# Side-chain swaps in a minibinder against the histone H1 H15 domain

A binder at this site faces a mixed chemical problem: exposed nonpolar side chains lie among positively charged arginines and lysines, which are costly to cover without polar partners. The target is the H15 domain of early embryonic histone H1 from Strongylocentrotus purpuratus. All structures and binding effects described here come from computation rather than measurement.

Target sequence: AHPPAAEMVATAITELKDRNGSSLQAIKKYIATNFDVQMDRQLLFIKRALKSGVEKGKLVQTKGKGASGSFKVNV

Starting binder: MTRQEVLDRFFMEGEELYNAITDAEQEARARGSGARIQAYLRELERLFQEGTRLWLQMEEAEDAGASVEVLEELLRQLRALRDRYEAAKAAN

Modelled complex:
Amino acid sequence: AHPPAAEMVATAITELKDRNGSSLQAIKKYIATNFDVQMDRQLLFIKRALKSGVEKGKLVQTKGKGASGSFKVNV
Amino acid sequence: MTRQEVLDRFFMEGEELYNAITDAEQEARARGSGARIQAYLRELERLFQEGTRLWLQMEEAEDAGASVEVLEELLRQLRALRDRYEAAKAAN
């Protein structure tokens, strides 16, 4: 079992501590390494969590567009 | 419900359903590989594929600015899919 994607994404970004934000690929790698997930299925939910987090102001997209950019937790 | 509440509910319940189906597949595989288990796994795969289609339809509807009534219909369809999953699980 694993937490919902929004929680895993928030954890990944917090733990990666990338100064300029964490890329989707870095977030994917962190989640695949640290949670018991099937990444081929989980990617849809990760991308949704990133989009929703930016729309709701919980995340800031620092580079790129859509789900392919870099993301920080908004404080 | 507001438009945003319908969207939030849909994506939360959709993710929950996907995870439930994935867990059911793992549990069934642990029980064996006979014909009844394989038939159940095929049904679970069909439910997963239908869920994926609904998820993508909701994302398209959201992006197109669809009315709350359209979004509520998609949520109703997701919940019907969940009911089909629960029936399949109960029979297996």

The binder meets the target with helices 1 and 2. Each step modifies the baseline, the best design so far, and is compared with it. Swapped residues always belong to the binder, and their contact partners to the target.

1. Aspartate 23 to tyrosine changes a helix 1 residue with no stable target contact. The predicted effect is neutral, and the baseline stays. Tyr23 also finds no lasting partner, which may explain the indifference.

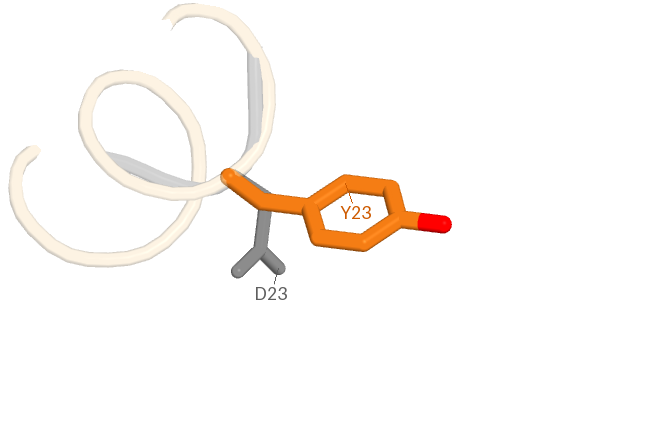
Aspartate 23 to tyrosine, with the old side chain gray and the new orange; target residues, blue in close-ups, are too distant to appear here. Only one of the repeated predictions is pictured each time, with dashes for its possible hydrogen bonds; the text counts only contacts that most of the models share.

2. Tryptophan 55 to tyrosine alters a helix 2 residue lying against target Leu44, Phe45 and Arg48. The design ranks worse and is dropped. Tyr55 keeps the nonpolar partners and hydrogen-bonds to the Leu44 backbone, but loses Arg48, while binder Glu45 loses its salt bridge to target Arg41. The larger indole probably covers this patch better.

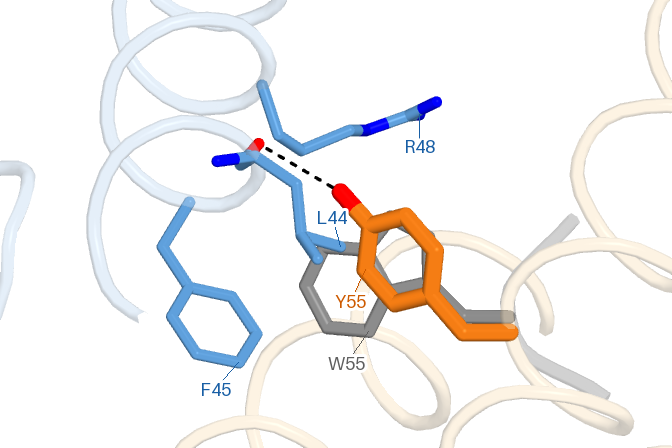
Tryptophan 55 to tyrosine, beside target Leu44, Phe45 and Arg48.

3. This step combines glutamate 15 to threonine, asparagine 19 to alanine and tryptophan 55 to glutamate. On helix 1, Glu15 touches target Pro4 and Phe45 and hydrogen-bonds to the Ala5 backbone, while Asn19 grazes His2, Gln42 and Phe45. Trp55 covers Leu44, Phe45 and Arg48. The predicted effect is strongly negative, and no reliable binding arrangement emerges. Placing a charge against the nonpolar patch may contribute, but the swaps cannot be separated.

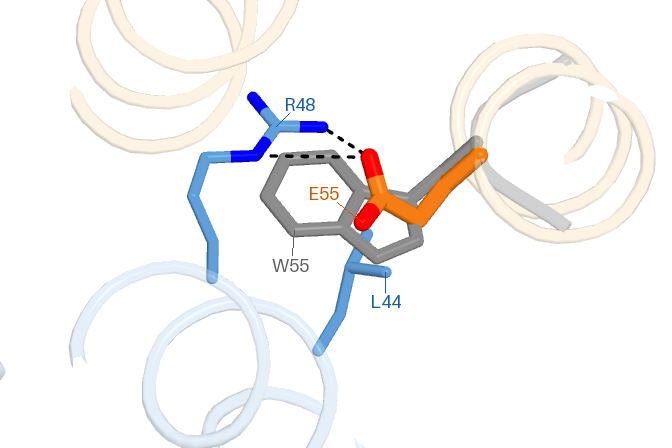
Tryptophan 55 to glutamate near target Leu44 and Arg48, with the old binder superimposed on the new pose.

4. Aspartate 23 to tyrosine returns with threonine 52 to valine on helix 2 and glutamate 86 to leucine on helix 3. None of the old residues consistently touches the target. The design comes out slightly ahead in the prediction and becomes the baseline. The new residues also lack stable contacts, although binder Thr22 now rests against target Gln38 and Arg41. The benefit may be indirect, and no single swap can take the credit.

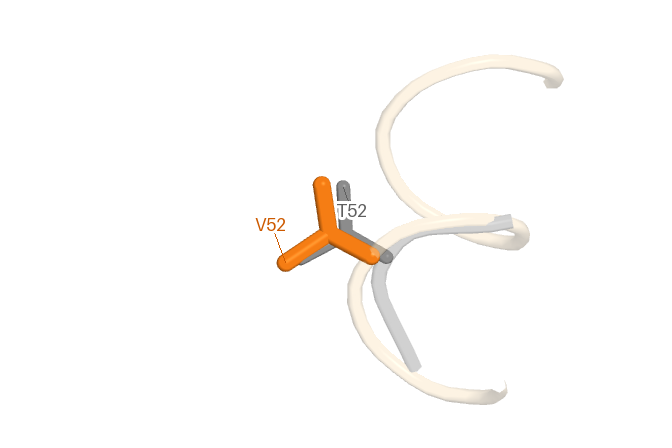
Threonine 52 to valine, with no target residue close enough to draw.

5. Threonine 22 to serine removes a methyl group from a helix 1 residue that touches target Gln38 and Arg41 and hydrogen-bonds to the latter. The swap is predicted to be tolerated but is not kept. Ser22 retains only the hydrogen bond. New contacts of binder Tyr23 with target Ala1, and binder Val52 with target Leu44, may offset the lost packing.

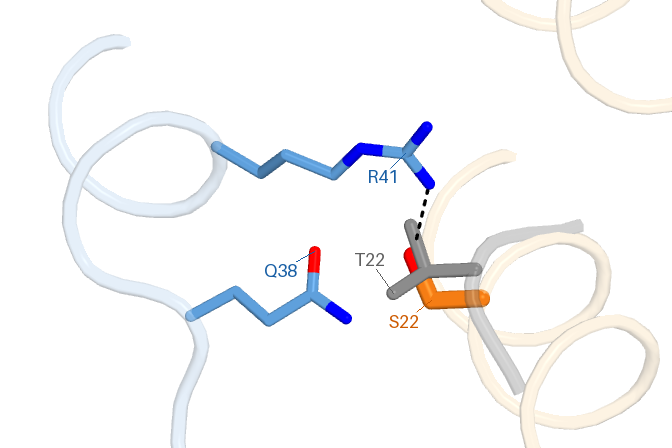
Threonine 22 to serine, beside target Gln38 and Arg41.

6. Glutamate 15 to valine accompanies leucine 56 to valine and glutamate 62 to lysine. Glu15 contacts target Pro4, Ala5 and Phe45. On helix 2, Leu56 brushes target Leu44, and Glu62 forms salt bridges with Arg48 and Lys51, near target Glu55. The combination ranks far worse, and its placement on the target is uncertain. Charge repulsion at position 62 and loss of hydrogen bonding at 15 are both plausible causes.

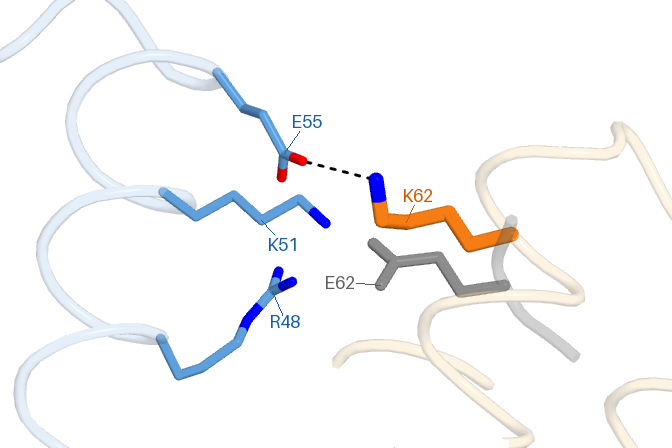
Glutamate 62 to lysine, with target Arg48, Lys51 and Glu55.

7. The swaps are glutamate 15 to leucine, phenylalanine 48 to methionine and tryptophan 55 to valine. Glu15 meets target Pro4, Ala5 and Phe45; Phe48, on helix 2, leans on Arg41; Trp55 covers Leu44, Phe45 and Arg48. Together they are predicted to weaken binding greatly. No dependable complex results, so any explanation is tentative, but the design gives up both a hydrogen-bond acceptor and considerable aromatic surface.

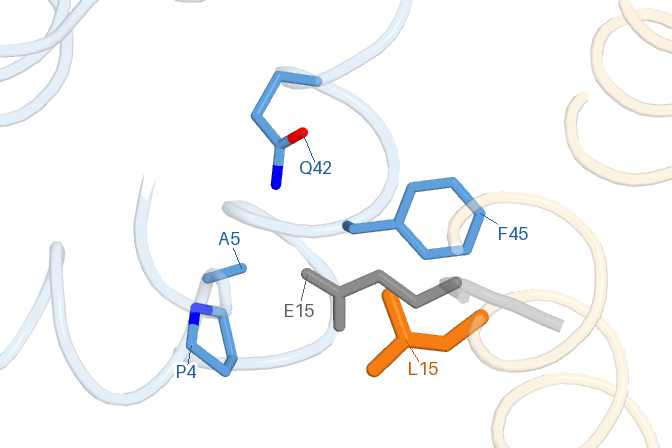
Glutamate 15 to leucine, with target Pro4, Ala5, Gln42 and Phe45.

8. Glutamine 4 to glutamate joins threonine 22 to serine and phenylalanine 48 to tyrosine. Gln4, on helix 1, grazes target Lys56; Thr22 touches Gln38 and Arg41; Phe48 also meets Arg41. The ranking hardly moves, and the baseline stays. Glu4 forms no salt bridge, Ser22 and Tyr48 still engage Arg41, and binder Leu56 settles against target Leu44. These conservative swaps probably preserve the useful chemistry.

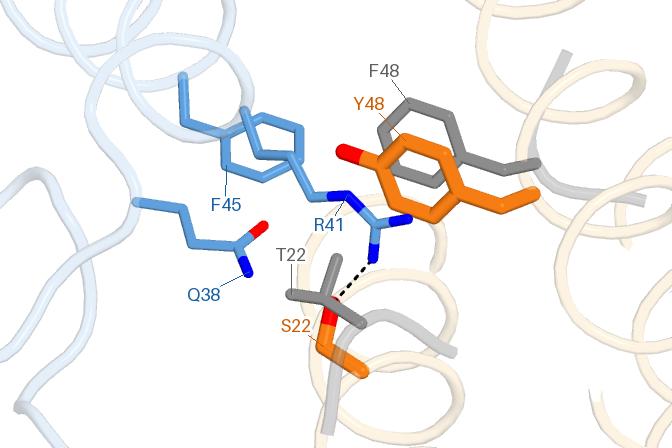
Threonine 22 to serine and phenylalanine 48 to tyrosine, with target Gln38, Arg41 and Phe45.

9. Phenylalanine 11 to tyrosine adds a hydroxyl to a helix 1 ring resting on target Arg48. The design comes out level in the prediction and is not kept. Tyr11 adds a hydrogen bond to Arg48, and binder Glu59 gains a salt bridge there. However, binder Glu62 and Asp63 lose their bridges to target Lys51, and Thr22 leaves Gln38, so gains and losses may cancel.

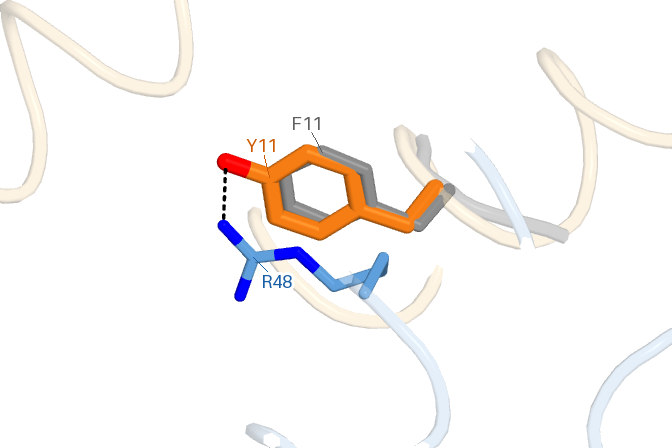
Phenylalanine 11 to tyrosine, beside target Arg48.

10. Phenylalanine 48 to glutamine replaces the ring lying against target Arg41. This is predicted to be tolerated, leaving the baseline unchanged. Gln48 scarcely reaches Arg41 and binder Thr22 loses its contacts, but binder Tyr18 now touches and hydrogen-bonds to that arginine, possibly compensating.

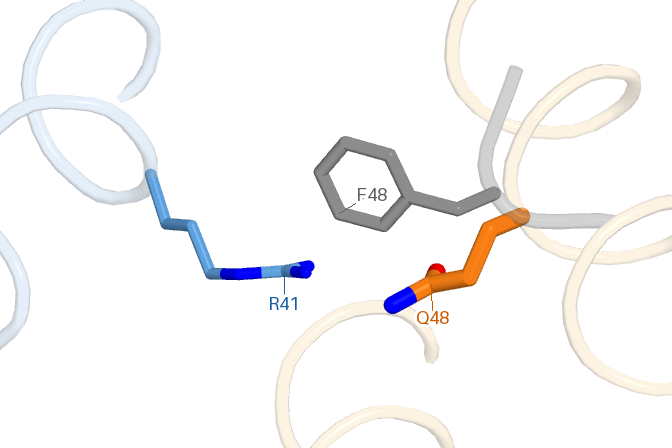
Phenylalanine 48 to glutamine, beside target Arg41.

11. Helix 1 receives glutamate 15 to tryptophan, tyrosine 18 to phenylalanine and glutamine 26 to serine. Glu15 contacts target Pro4, Ala5 and Phe45, Tyr18 touches Phe45, and Gln26 brushes Gln38. The design comes out far behind in the prediction. Trp15 still packs against Pro4 and Phe45, and Phe18 against Leu44 and Phe45, but the Ala5 hydrogen bond disappears. Binder Asp8 and Asn19 also lose polar links to target Lys56 and Gln42, respectively. Nonpolar contact apparently cannot replace these interactions.

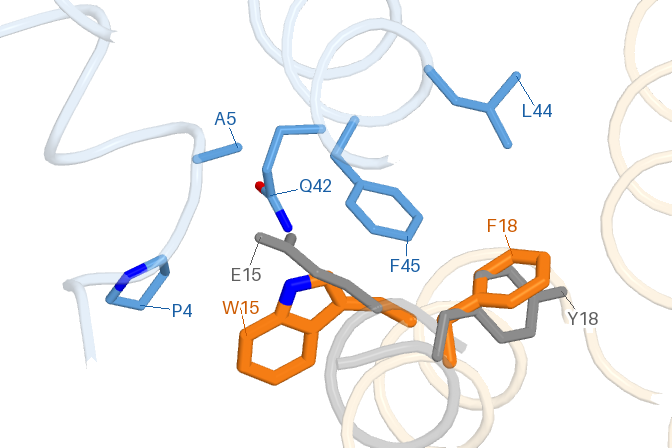
Glutamate 15 to tryptophan and tyrosine 18 to phenylalanine, with target Pro4, Ala5, Gln42, Leu44 and Phe45.

12. Glutamate 15 to methionine, made alone, changes the residue touching target Pro4, Phe45 and the Ala5 backbone. The swap is predicted to be severely damaging. Met15 retains only Phe45. Backbone NH groups at the start of a helix, where Ala5 sits, often lack internal partners, so the carboxylate probably provides a cap that methionine cannot.

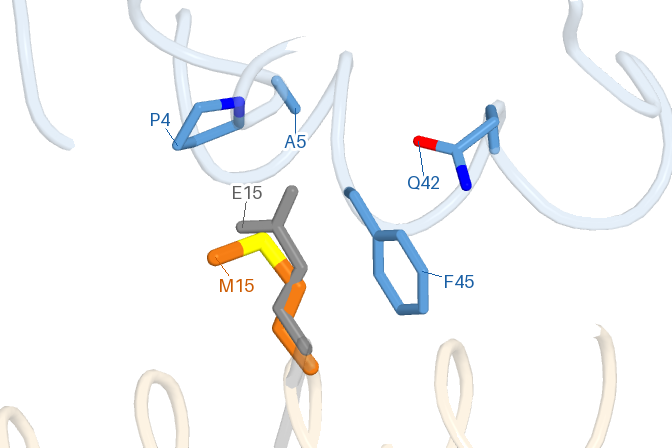
Glutamate 15 to methionine, with target Pro4, Ala5, Gln42 and Phe45.

13. Leucine 17 to alanine shortens a helix 1 side chain with no persistent target contact. The predicted effect is positive, and the swap enters the baseline. Ala17 likewise has no steady partner. Binder Tyr23 gains packing and a hydrogen bond with target His2, while Thr22 leaves Gln38. The contacts do not clearly explain the gain, though the helix may settle differently.

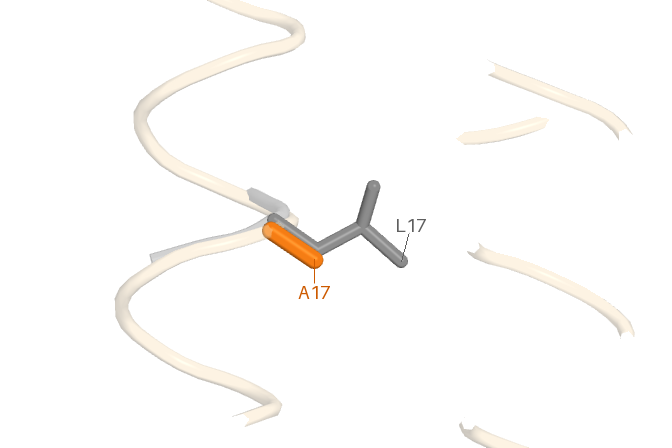
Leucine 17 to alanine, with no target residue within drawing range.

14. Tyrosine 18 to leucine replaces a ring lying against target Phe45. The swap is predicted to strengthen binding and is carried forward. Leu18 touches the same residue, so the contacts leave the reason open. A compact aliphatic side chain may fit the phenyl ring better, with no hydroxyl to accommodate.

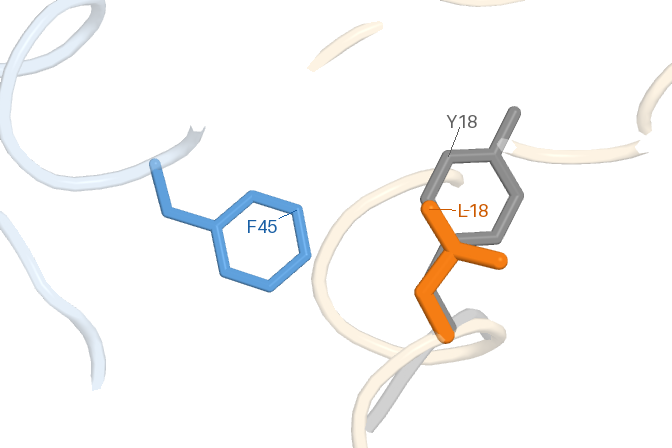
Tyrosine 18 to leucine, beside target Phe45.

15. Glutamate 15 to leucine is now made by itself. In this baseline, Glu15 touches target Phe45 and hydrogen-bonds to the Ala5 backbone. The design ranks far worse. Leucine, like methionine, keeps Phe45 but loses the hydrogen bond, supporting the inference that this bond matters. New polar links from binder Gln26 to target Gln38 and binder Glu59 to target Arg48 do not compensate.

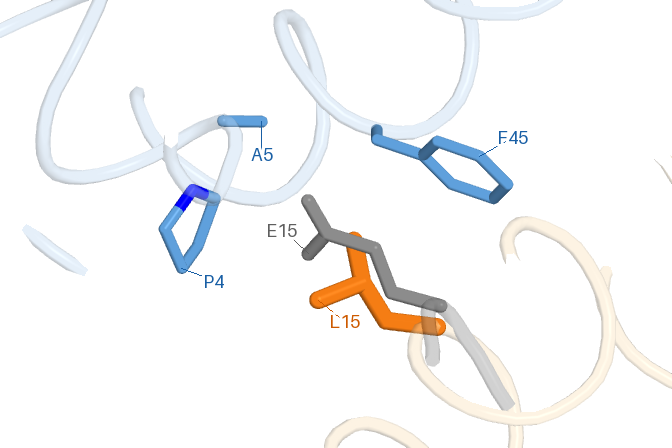
Glutamate 15 to leucine, with target Pro4, Ala5 and Phe45.

16. Glutamate 25 to glutamine comes with phenylalanine 48 to tyrosine and leucine 86 to glutamate. Glu25, on helix 1, forms a salt bridge with target Arg41, Phe48 lies against that arginine, and Leu86 has no stable partner. The predicted effect is neutral, and the baseline stays. Gln25 hydrogen-bonds to Arg41, Tyr48 maintains the packing, and Glu86 remains unengaged. A neutral acceptor may suffice while binder Glu45 still pairs with the arginine.

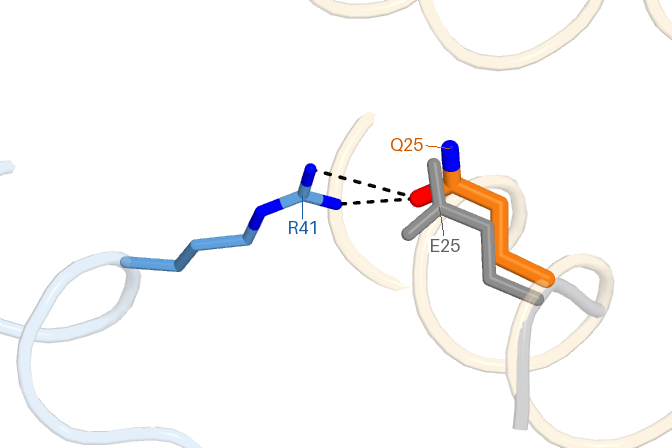
Glutamate 25 to glutamine, beside target Arg41.

17. Aspartate 8 to tryptophan, glutamate 25 to tryptophan and glutamate 45 to tyrosine exchange acids for aromatics. Asp8, on helix 1, pairs with target Lys56, and both glutamates with Arg41. The set is predicted to weaken binding and is dropped. Trp8 only skims Lys56, Trp25 grazes Gln38 and Arg41, and Tyr45 finds no steady contact. The lost salt bridges probably outweigh a new hydrogen bond from binder Gln26 to target Gln38.

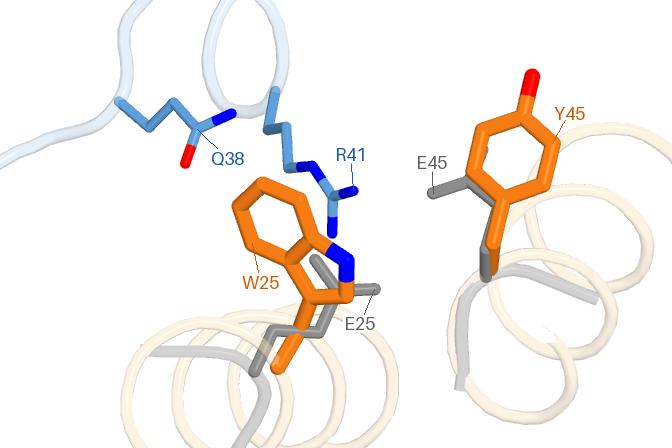
Glutamate 25 to tryptophan and glutamate 45 to tyrosine, with target Gln38 and Arg41.

The best design is the baseline from step 14, carrying Ala17, Leu18, Tyr23, Val52 and Leu86. It ranks far better than the start, and its interface is predicted with confidence.

Final binder: MTRQEVLDRFFMEGEEALNAITYAEQEARARGSGARIQAYLRELERLFQEGVRLWLQMEEAEDAGASVEVLEELLRQLRALRDRYLAAKAAN

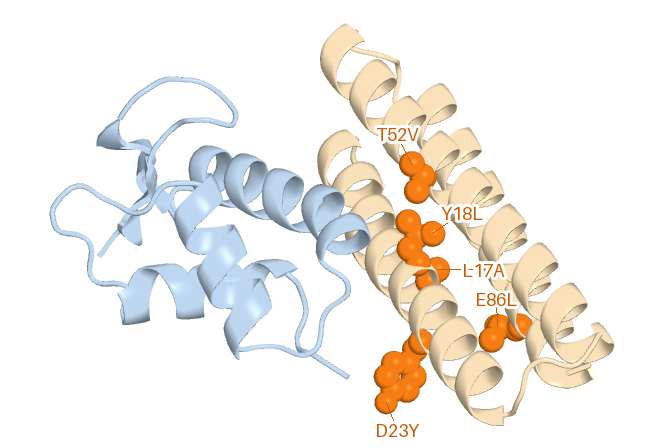
The final complex, with the target pale blue, the binder pale orange and side chains that differ from the start as orange spheres.

The predictions most clearly favor glutamate at binder position 15, hydrogen-bonded to the target Ala5 backbone. Over the target's Leu44 and Phe45 patch, they prefer tryptophan at 55 and leucine at 18, each over tyrosine. Away from direct contact, they favor alanine over leucine at 17.

Around the patch, the favored design sets acids against basic target residues: Asp8 against Lys56, Glu25 and Glu45 against Arg41, Glu62 against Arg48 and Lys51, and Asp63 against Lys51. Evidence for these pairings comes from modelled contacts and combined swaps only. Binder positions 11, 22 and 25 accept conservative changes, and 48 accepts tyrosine or glutamine. The predictions argue against nonpolar replacements at 15, smaller side chains at 55 and, less certainly, a positive charge at 62 or wholesale exchange of the surrounding acids for aromatics.